Side-chain replacements in a minibinder against a Cse3 family protein

The starting design is a helical minibinder of 69 residues, set against the strands and neighbouring loops of a CRISPR-associated protein of the Cse3 family from Gammaproteobacteria. All structures and changes in binding described here are computed, and none is measured.

Target sequence: MMYISMVALSVIDTYEQHQAIWELFPNSSERKRDHLFRVENINTSGQVMVLLQSASEPQSNVKATVLQSKLFDPQISQGEYYKFKLLANPTKCLSQGKKVIEIKDENEQIQWLQRKLRGANVTVTALESVLVKSRKSFTSRFVCFEGILQVDKPDQIYSVLVMGIGRKKHAGAGLLSLAKAS

Starting binder sequence: SSSEEWYDPEILAELKALIDEIARRAGYEFTPKERRDVLFLLYFQHNVGLDVRIIAEAVIEAGQAARRQ

Predicted complex (target, then binder):
Amino acid sequence: MMYISMVALSVIDTYEQHQAIWELFPNSSERKRDHLFRVENINTSGQVMVLLQSASEPQSNVKATVLQSKLFDPQISQGEYYKFKLLANPTKCLSQGKKVIEIKDENEQIQWLQRKLRGANVTVTALESVLVKSRKSFTSRFVCFEGILQVDKPDQIYSVLVMGIGRKKHAGAGLLSLAKAS
Amino acid sequence: SSSEEWYDPEILAELKALIDEIARRAGYEFTPKERRDVLFLLYFQHNVGLDVRIIAEAVIEAGQAARRQ
């Protein structure tokens, strides 16, 4: 059983976002991350709206206000169609895993996604690159995927929904959102 | 014709009415792109059971502030 929450952050910097999100869970003494998040909207006054999925119930702090929080246990059924949204950091390994690089080609990004979602047939209907600058001037390539999943193996899809997809989860990547399609 | 056919039409109609009501009360006029983006954001949040009115009000307030600049 998980929690799904909408959180307003007062910080825009990705490092500060990461810290503010962690501080929502003050009773966690472990270094294990039990949450995923995605920035959904940033207004001109610097308020950042975040969708947060977590094992524990978040608690508001000075940098982050929990606008609402709810128990979340999505039902995923074989053969059903779902709209999906995912912000991710697609990467590939070169030379037997010795080097990890970001995938820049859109067709390769779609193939990467299908490999991460092997329990479903994926149709990508929208794809947009978002370049995020790090503190050390390096840029990370995030990709926002939207589309349709037809679920073949519900347990596999539930697993990735809980665990997240790909790298950079600390920076707001990896949260899969599903909504039943008609 | 393409994207909306995959959505529950009753939920979509409810969300359209909600955002139009909140926008009207606030004196806010969506562009077609803004309305579409907000509608689909709310659809995902509605599906997980979050109170979409709170989210819609926050988005419209932000849009108002941006236009006053």
């Amino acid at each position: 059983m998980m929690y799904i929450s909408m959180v307003a952050l007062s910080v825009i910097d990705t490092y500060e976002q990461h810290q503010a999100i962690w501080e929502l869970f003050p009773n966690s003494s472990e270094r294990k991350r039990d949450h995923l998040f995605r920035v959904e909207n940033i207004n001109t006054s610097g308020q950042v709206m975040v969708l947060l999925q977590s094992a524990s119930e978040p608690q508001s702090n000075v940098k982050a206000t929990v606008l609402q929080s709810k128990l979340f246990d999505p039902q995923i059924s074989q053969g059903e169609y779902y709209k999906f949204k995912l912000l991710a950091n697609p990467t590939k390994c070169l030379s037997q895993g010795k080097k990890v690089i970001e995938i820049k080609d859109e067709n390769e990004q779609i193939q990467w996604l299908q490999r991460k979602l092997r329990g479903a047939n994926v149709t990508v209907t929208a794809l947009e690159s978002v370049l995020v600058k790090s503190r050390k001037s390096f840029t990370s390539r995030f990709v926002c995927f939207e589309g349709i999943l037809q679920v073949d193996k519900p347990d596999q899809i539930y697993s990735v929904l809980v665990m997240g997809i790909g790298r950079k989860k600390h920076a707001g990547a990896g949260l899969l959102s599903l909504a039943k399609a008609s | 014709s393409s994207s909306e056919e995959w959505y529950d039409p009753e939920i979509l109609a409810e969300l359209k009415a909600l955002i139009d009501e909140i926008a009207r009360r606030a004196g806010y006029e969506f562009t077609p792109k803004e309305r579409r983006d907000v509608l689909f954001l709310l659809y995902f949040q509605h599906n997980v059971g979050l109170d979409v009115r709170i989210i819609a009000e926050a988005v419209i307030e932000a849009g108002q502030a941006a236009r006053r600049q």

The binder's second helix forms the middle of the interface. Its Phe44 lies across target residues 83 to 85 and 177 to 179, while its Tyr43 and Asn47 hydrogen-bond to the target backbone. On one side, binder Trp6 rests among target Tyr81, Lys83, Ile148 and Ala181. On the other, the binder loop from Gly49 to Asp51 follows a target strand and leads into the third helix. Each variant is made from the best design so far and compared with it.

The first variant is E5D, in the binder's opening loop, where the backbone of Glu5 hydrogen-bonds to target Ser182. Predicted binding is essentially unchanged, and Glu5 stays. Asp5 only grazes Ser182, which suggests that this hydrogen bond contributes little.

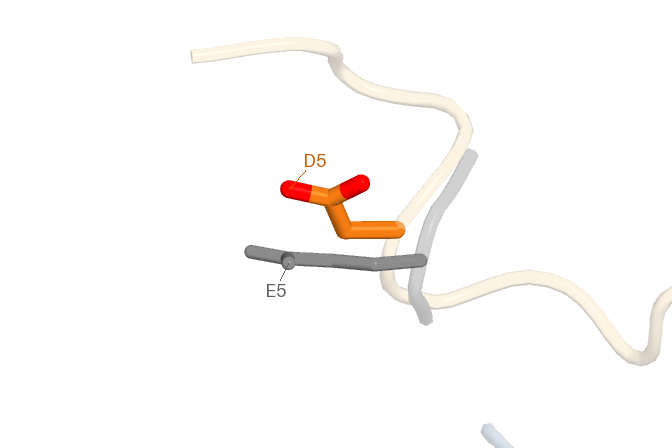
E5D, with no target residue near enough to draw; close-ups show the old side chain in gray, the new one in orange and target residues in blue. Each close-up shows one of several predicted models, with close polar atoms joined by dashes; the description keeps to bonds found in a majority of the models.

I54V trims a third-helix residue that is only just in contact with target Gln68. The calculation has no clear preference, so Ile54 is retained. Valine brushes target Leu67 and Gln68, and the missing carbon probably matters little at so marginal a position.

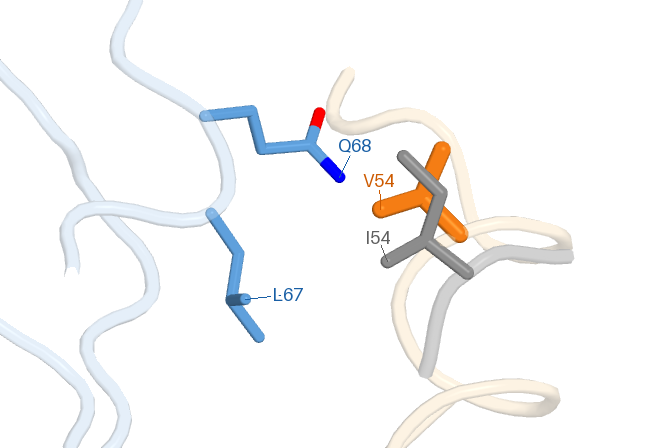
I54V beside target Leu67 and Gln68.

D51I replaces the loop aspartate whose backbone hydrogen-bonds to target Gln68. It is predicted to impair binding severely and is set aside. The model cannot place this variant reliably, leaving no new contacts to interpret. A branched, nonpolar side chain may suit the loop's shape less well than aspartate, which often stabilizes turns and the starts of helices.

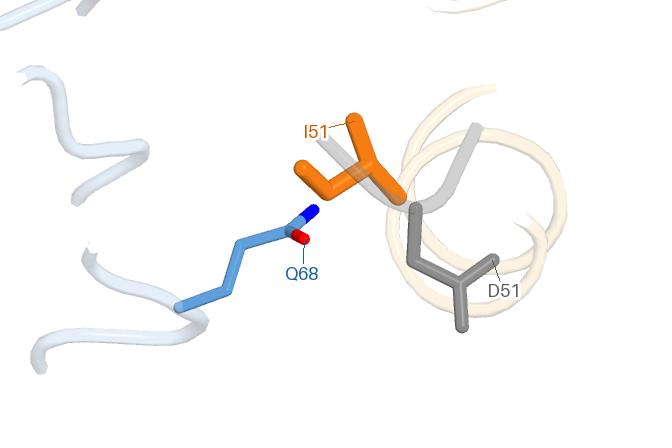
D51I laid onto the earlier design's pose, with target Gln68.

F44Q+Q45R alters two neighbours in the second helix. Phe44 contacts target Lys83, Phe84, Lys85, Ser177, Leu178 and Ala179, and Gln45 lies against target Met6. The pair is strongly disfavored by the calculation and is dropped. No dependable binding geometry emerges. Losing the central ring is a plausible cause, as is adding a charge beside a nonpolar patch, but the two cannot be separated.

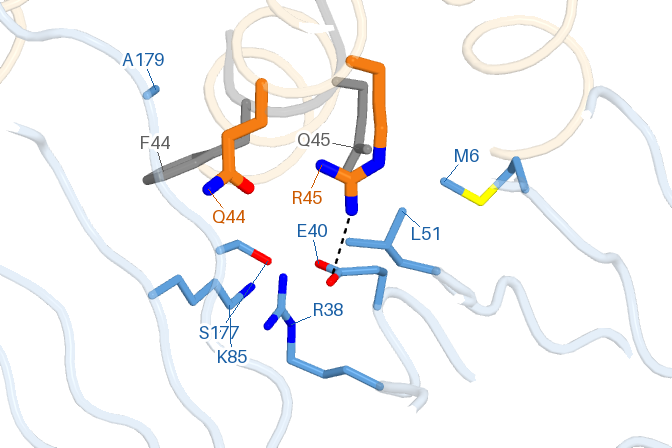
F44Q+Q45R, with target residues including Met6, Leu51, Lys85 and Ala179.

In L50R, the binder residue replaced is a loop leucine nestled against target Ile4, Gln68 and Lys70. This variant is far less likely to bind, by the model, and Leu50 stays. Its placement is uncertain, but a long, charged side chain would presumably be costly to bury where leucine covers Ile4.

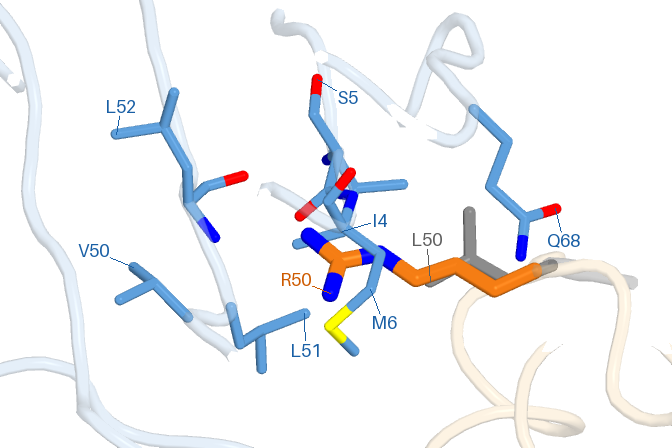
L50R superimposed on the earlier design's pose, with target residues including Ile4, Met6, Leu51 and Gln68.

Y7K+D51E changes two binder loops. Tyr7 leans on target Lys83 and makes a backbone hydrogen bond to Ser182, while Asp51 makes its own to Gln68. The modelled interaction gets weaker, and neither replacement is kept. There is no trustworthy pose to inspect. The new lysine might be repelled by Lys83, or the longer glutamate might support its loop less well.

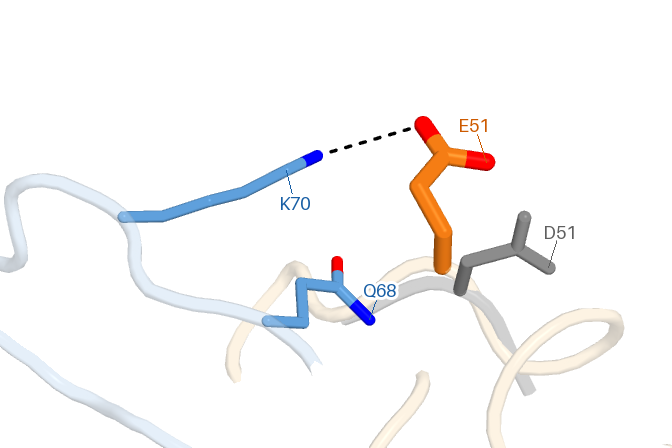
The D51E replacement of this pair, near target Gln68 and Lys70.

G49N+D51G acts on both sides of binder Leu50, where the backbones of Gly49 and Asp51 bond to target Lys70 and Gln68, respectively. The modelled interface deteriorates sharply, so the original loop remains. The model settles on no reliable arrangement. Glycine permits backbone angles that most residues resist, and moving it may disturb the turn, although either replacement alone could be responsible.

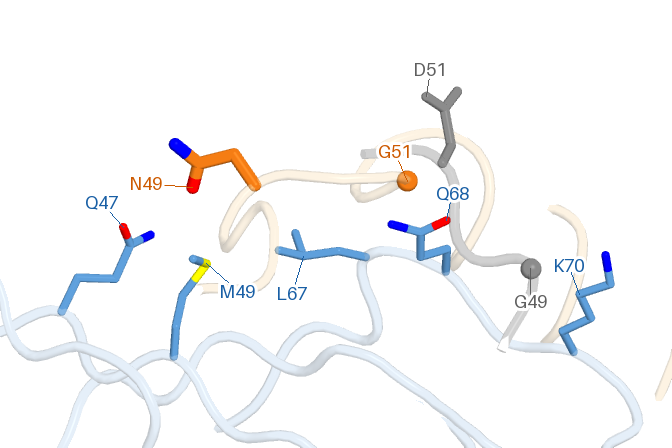
G49N+D51G laid onto the earlier design's pose, with target residues including Leu67, Gln68 and Lys70.

V48N replaces the last residue of the second helix, a valine touching target Ile4 and Phe72. It is predicted to improve binding greatly and gives the best design so far. Asn48 touches the same two residues, while binder Ala62 and Ala66 lose contact with target Asn43 and Thr44, so the contacts do not explain the gain. One possibility is that valine, branched close to the backbone, fits the end of this helix poorly.

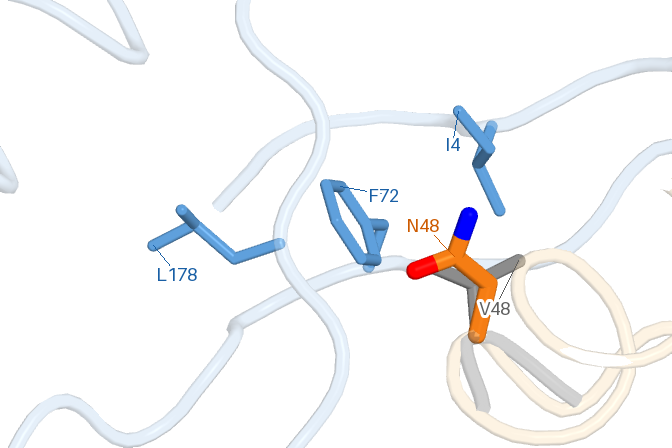
V48N with target Ile4, Phe72 and Leu178.

Next comes N47I. Binder Asn47 sits against target Ala179 and hydrogen-bonds to the backbone of Lys180. The modelled interaction gets much weaker, and Asn47 is retained. Isoleucine still meets Ala179 but cannot make the side-chain hydrogen bond. The bonds from binder Tyr43 to Lys180 and from binder Trp6 to Ser182 also vanish, suggesting that the asparagine helps align this whole edge.

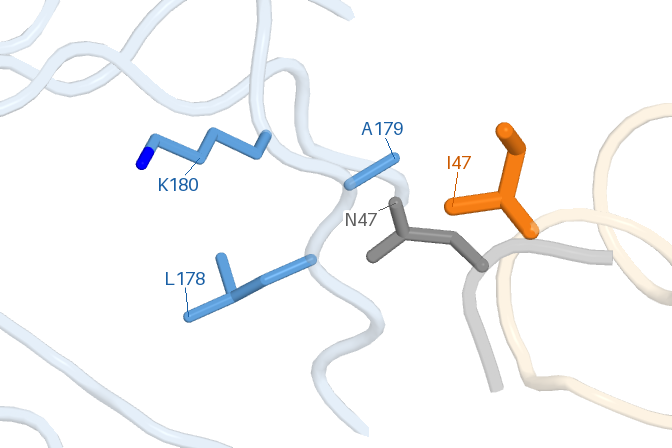
N47I alongside target Leu178, Ala179 and Lys180.

N48W puts a large ring where binder Asn48 meets target Ile4 and Phe72. Predicted binding stays about level, and Asn48 remains. Tryptophan keeps both contacts, reaches target Leu51 and Ser177, and hydrogen-bonds to the backbone of Leu178. Binder Phe40 gains contacts too, but Phe44 loses target Lys85 and Leu50 loses Ile4, so gains and losses may cancel. That two such different residues both outperform valine fits the idea that its branching is unhelpful.

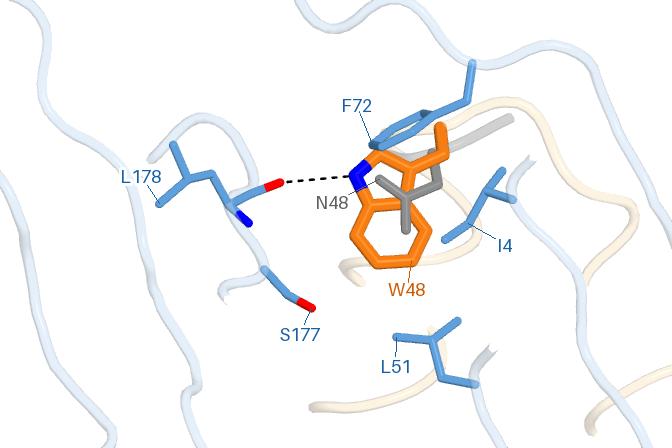
N48W among target Ile4, Leu51, Phe72, Ser177 and Leu178.

V59L lengthens a third-helix side chain that rests on target Ile42. The variant is about as likely to bind, by the model, and is not carried forward. Leucine contacts target Asn41 and Met49 instead, and binder Asn47 gains a hydrogen bond to the backbone of Leu178. This looks like an exchange of similarly useful contacts.

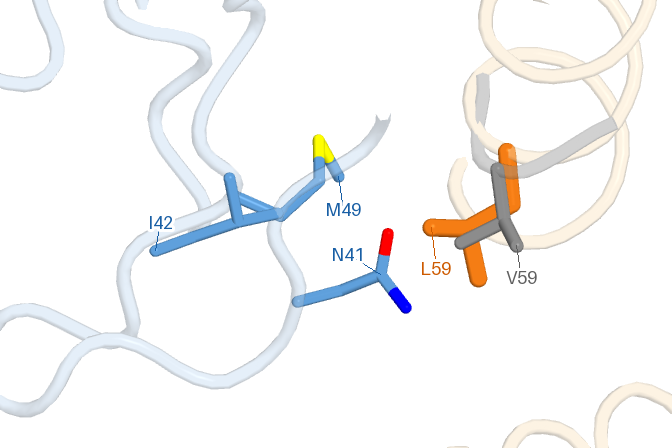
V59L with target Asn41, Ile42 and Met49.

D37A removes a charge from the second helix, where Asp37 skims target Ile42. The modelled interface improves, and Ala37 joins Asn48 in the best design so far. Alanine settles against Ile42, and binder Leu41 gains contact with target Met6. A methyl group is probably a better neighbour for isoleucine than a carboxylate is, and alanine also favors a helix.

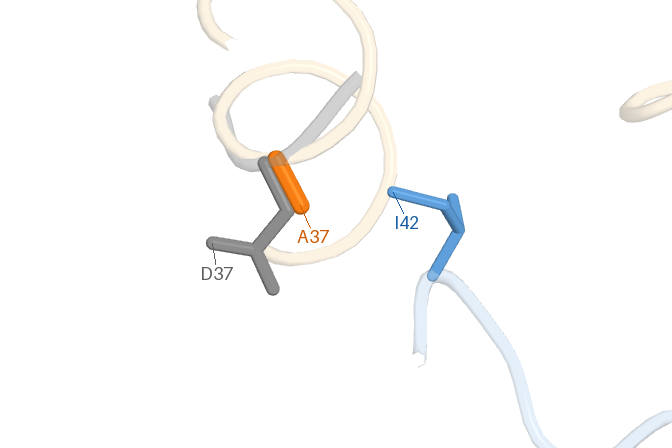
D37A next to target Ile42.

I22L+Q45M involves two binder helices. Ile22, in the first, has no lasting contact with the target, whereas Gln45 now lies against target Met6 and Leu51. The pair is favored by the calculation, and both replacements are carried forward. Leu22 likewise makes no steady contact, and Met45 only grazes target Gln68. Elsewhere, binder Glu5 gains a backbone hydrogen bond to target Lys83, and binder Lys33 meets target Ile42 and forms a salt bridge with Glu128. Binder Ala37 and Leu41 leave Ile42, and Phe44 leaves Lys83. The benefit may come from a shift in how the binder sits, and it cannot be assigned to either replacement alone.

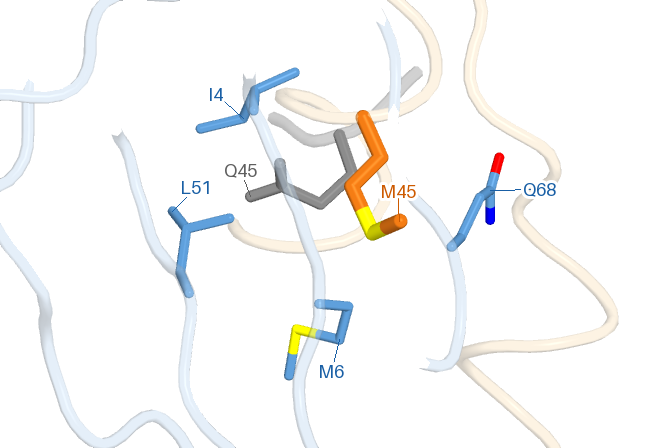
The Q45M replacement of this pair, with target Ile4, Met6, Leu51 and Gln68.

D8T returns to the opening loop, where binder Asp8 makes only glancing contact with target Ser182. The modelled interaction holds steady, and Asp8 stays. Threonine is just as peripheral, which probably explains the tolerance. Binder Met45 gains contact with target Met6, while Leu50 loses target Ile4.

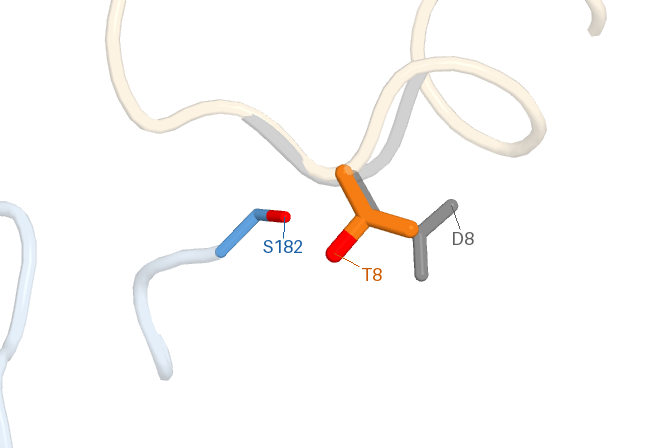
D8T near target Ser182.

Y7D exchanges the binder ring lying against target Lys83 for a short acidic side chain. It is predicted to impair binding greatly, and Tyr7 is kept. Asp7 still touches Lys83, forms a salt bridge with it and makes a backbone hydrogen bond to Ser182. However, binder Glu5 loses its bond to Lys83, and binder Ala62 parts from target Met49. The charge pair may be poor compensation for the broad surface of an aromatic ring.

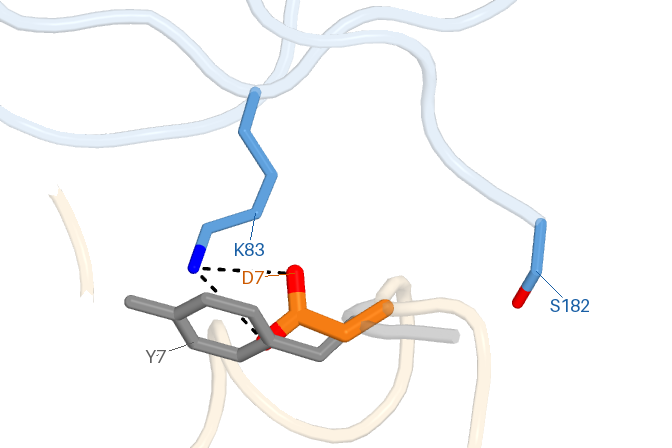
Y7D with target Lys83 and Ser182.

The best design overall is I22L+D37A+Q45M+V48N. By the model it is far more likely to bind than the starting design, and its interface is predicted with confidence.

Final binder sequence: SSSEEWYDPEILAELKALIDELARRAGYEFTPKERRAVLFLLYFMHNNGLDVRIIAEAVIEAGQAARRQ

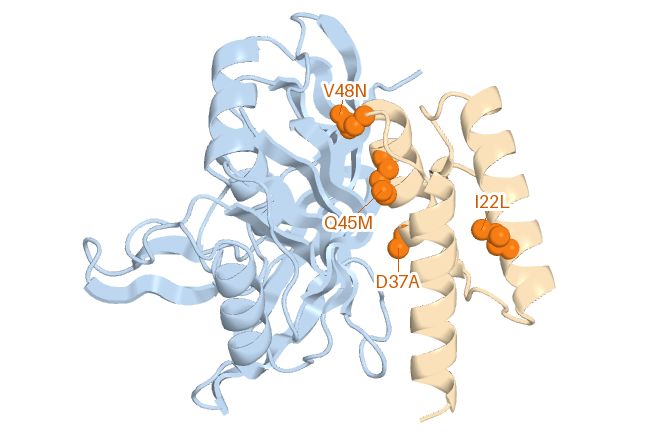
The final complex, with the target in pale blue, the binder in pale orange and the side chains that differ from the start as orange spheres.

Against this target, the predictions favor a nonpolar centre bordered by hydrogen bonds involving backbone atoms. In the final model, binder Phe44 covers target Ile4, Leu51, Phe72, Ser177 and Leu178, with binder Phe40, Leu41, Leu50 and Ile55 extending the packing. Binder Trp6 and Tyr7 supply aromatic surface around target Lys83. Position 47 is best served by a hydrogen-bonding side chain, with Asn47 joining Tyr43 on the backbone of target Lys180, and the binder's Gly49, Leu50 and Asp51 loop is best left intact along target Gln68 and Lys70.

The calculation also prefers asparagine or tryptophan to valine at binder position 48, alanine to aspartate at 37, and Leu22 with Met45 as a pair. Positions 5, 8, 54 and 59 tolerate the modest replacements tried. It disfavors arginine at 50, isoleucine at 47 or 51, aspartate at 7, and glutamine at 44 combined with arginine at 45. Extra contacts or a new salt bridge do not by themselves improve predicted binding, so each replacement has to be weighed against what it displaces.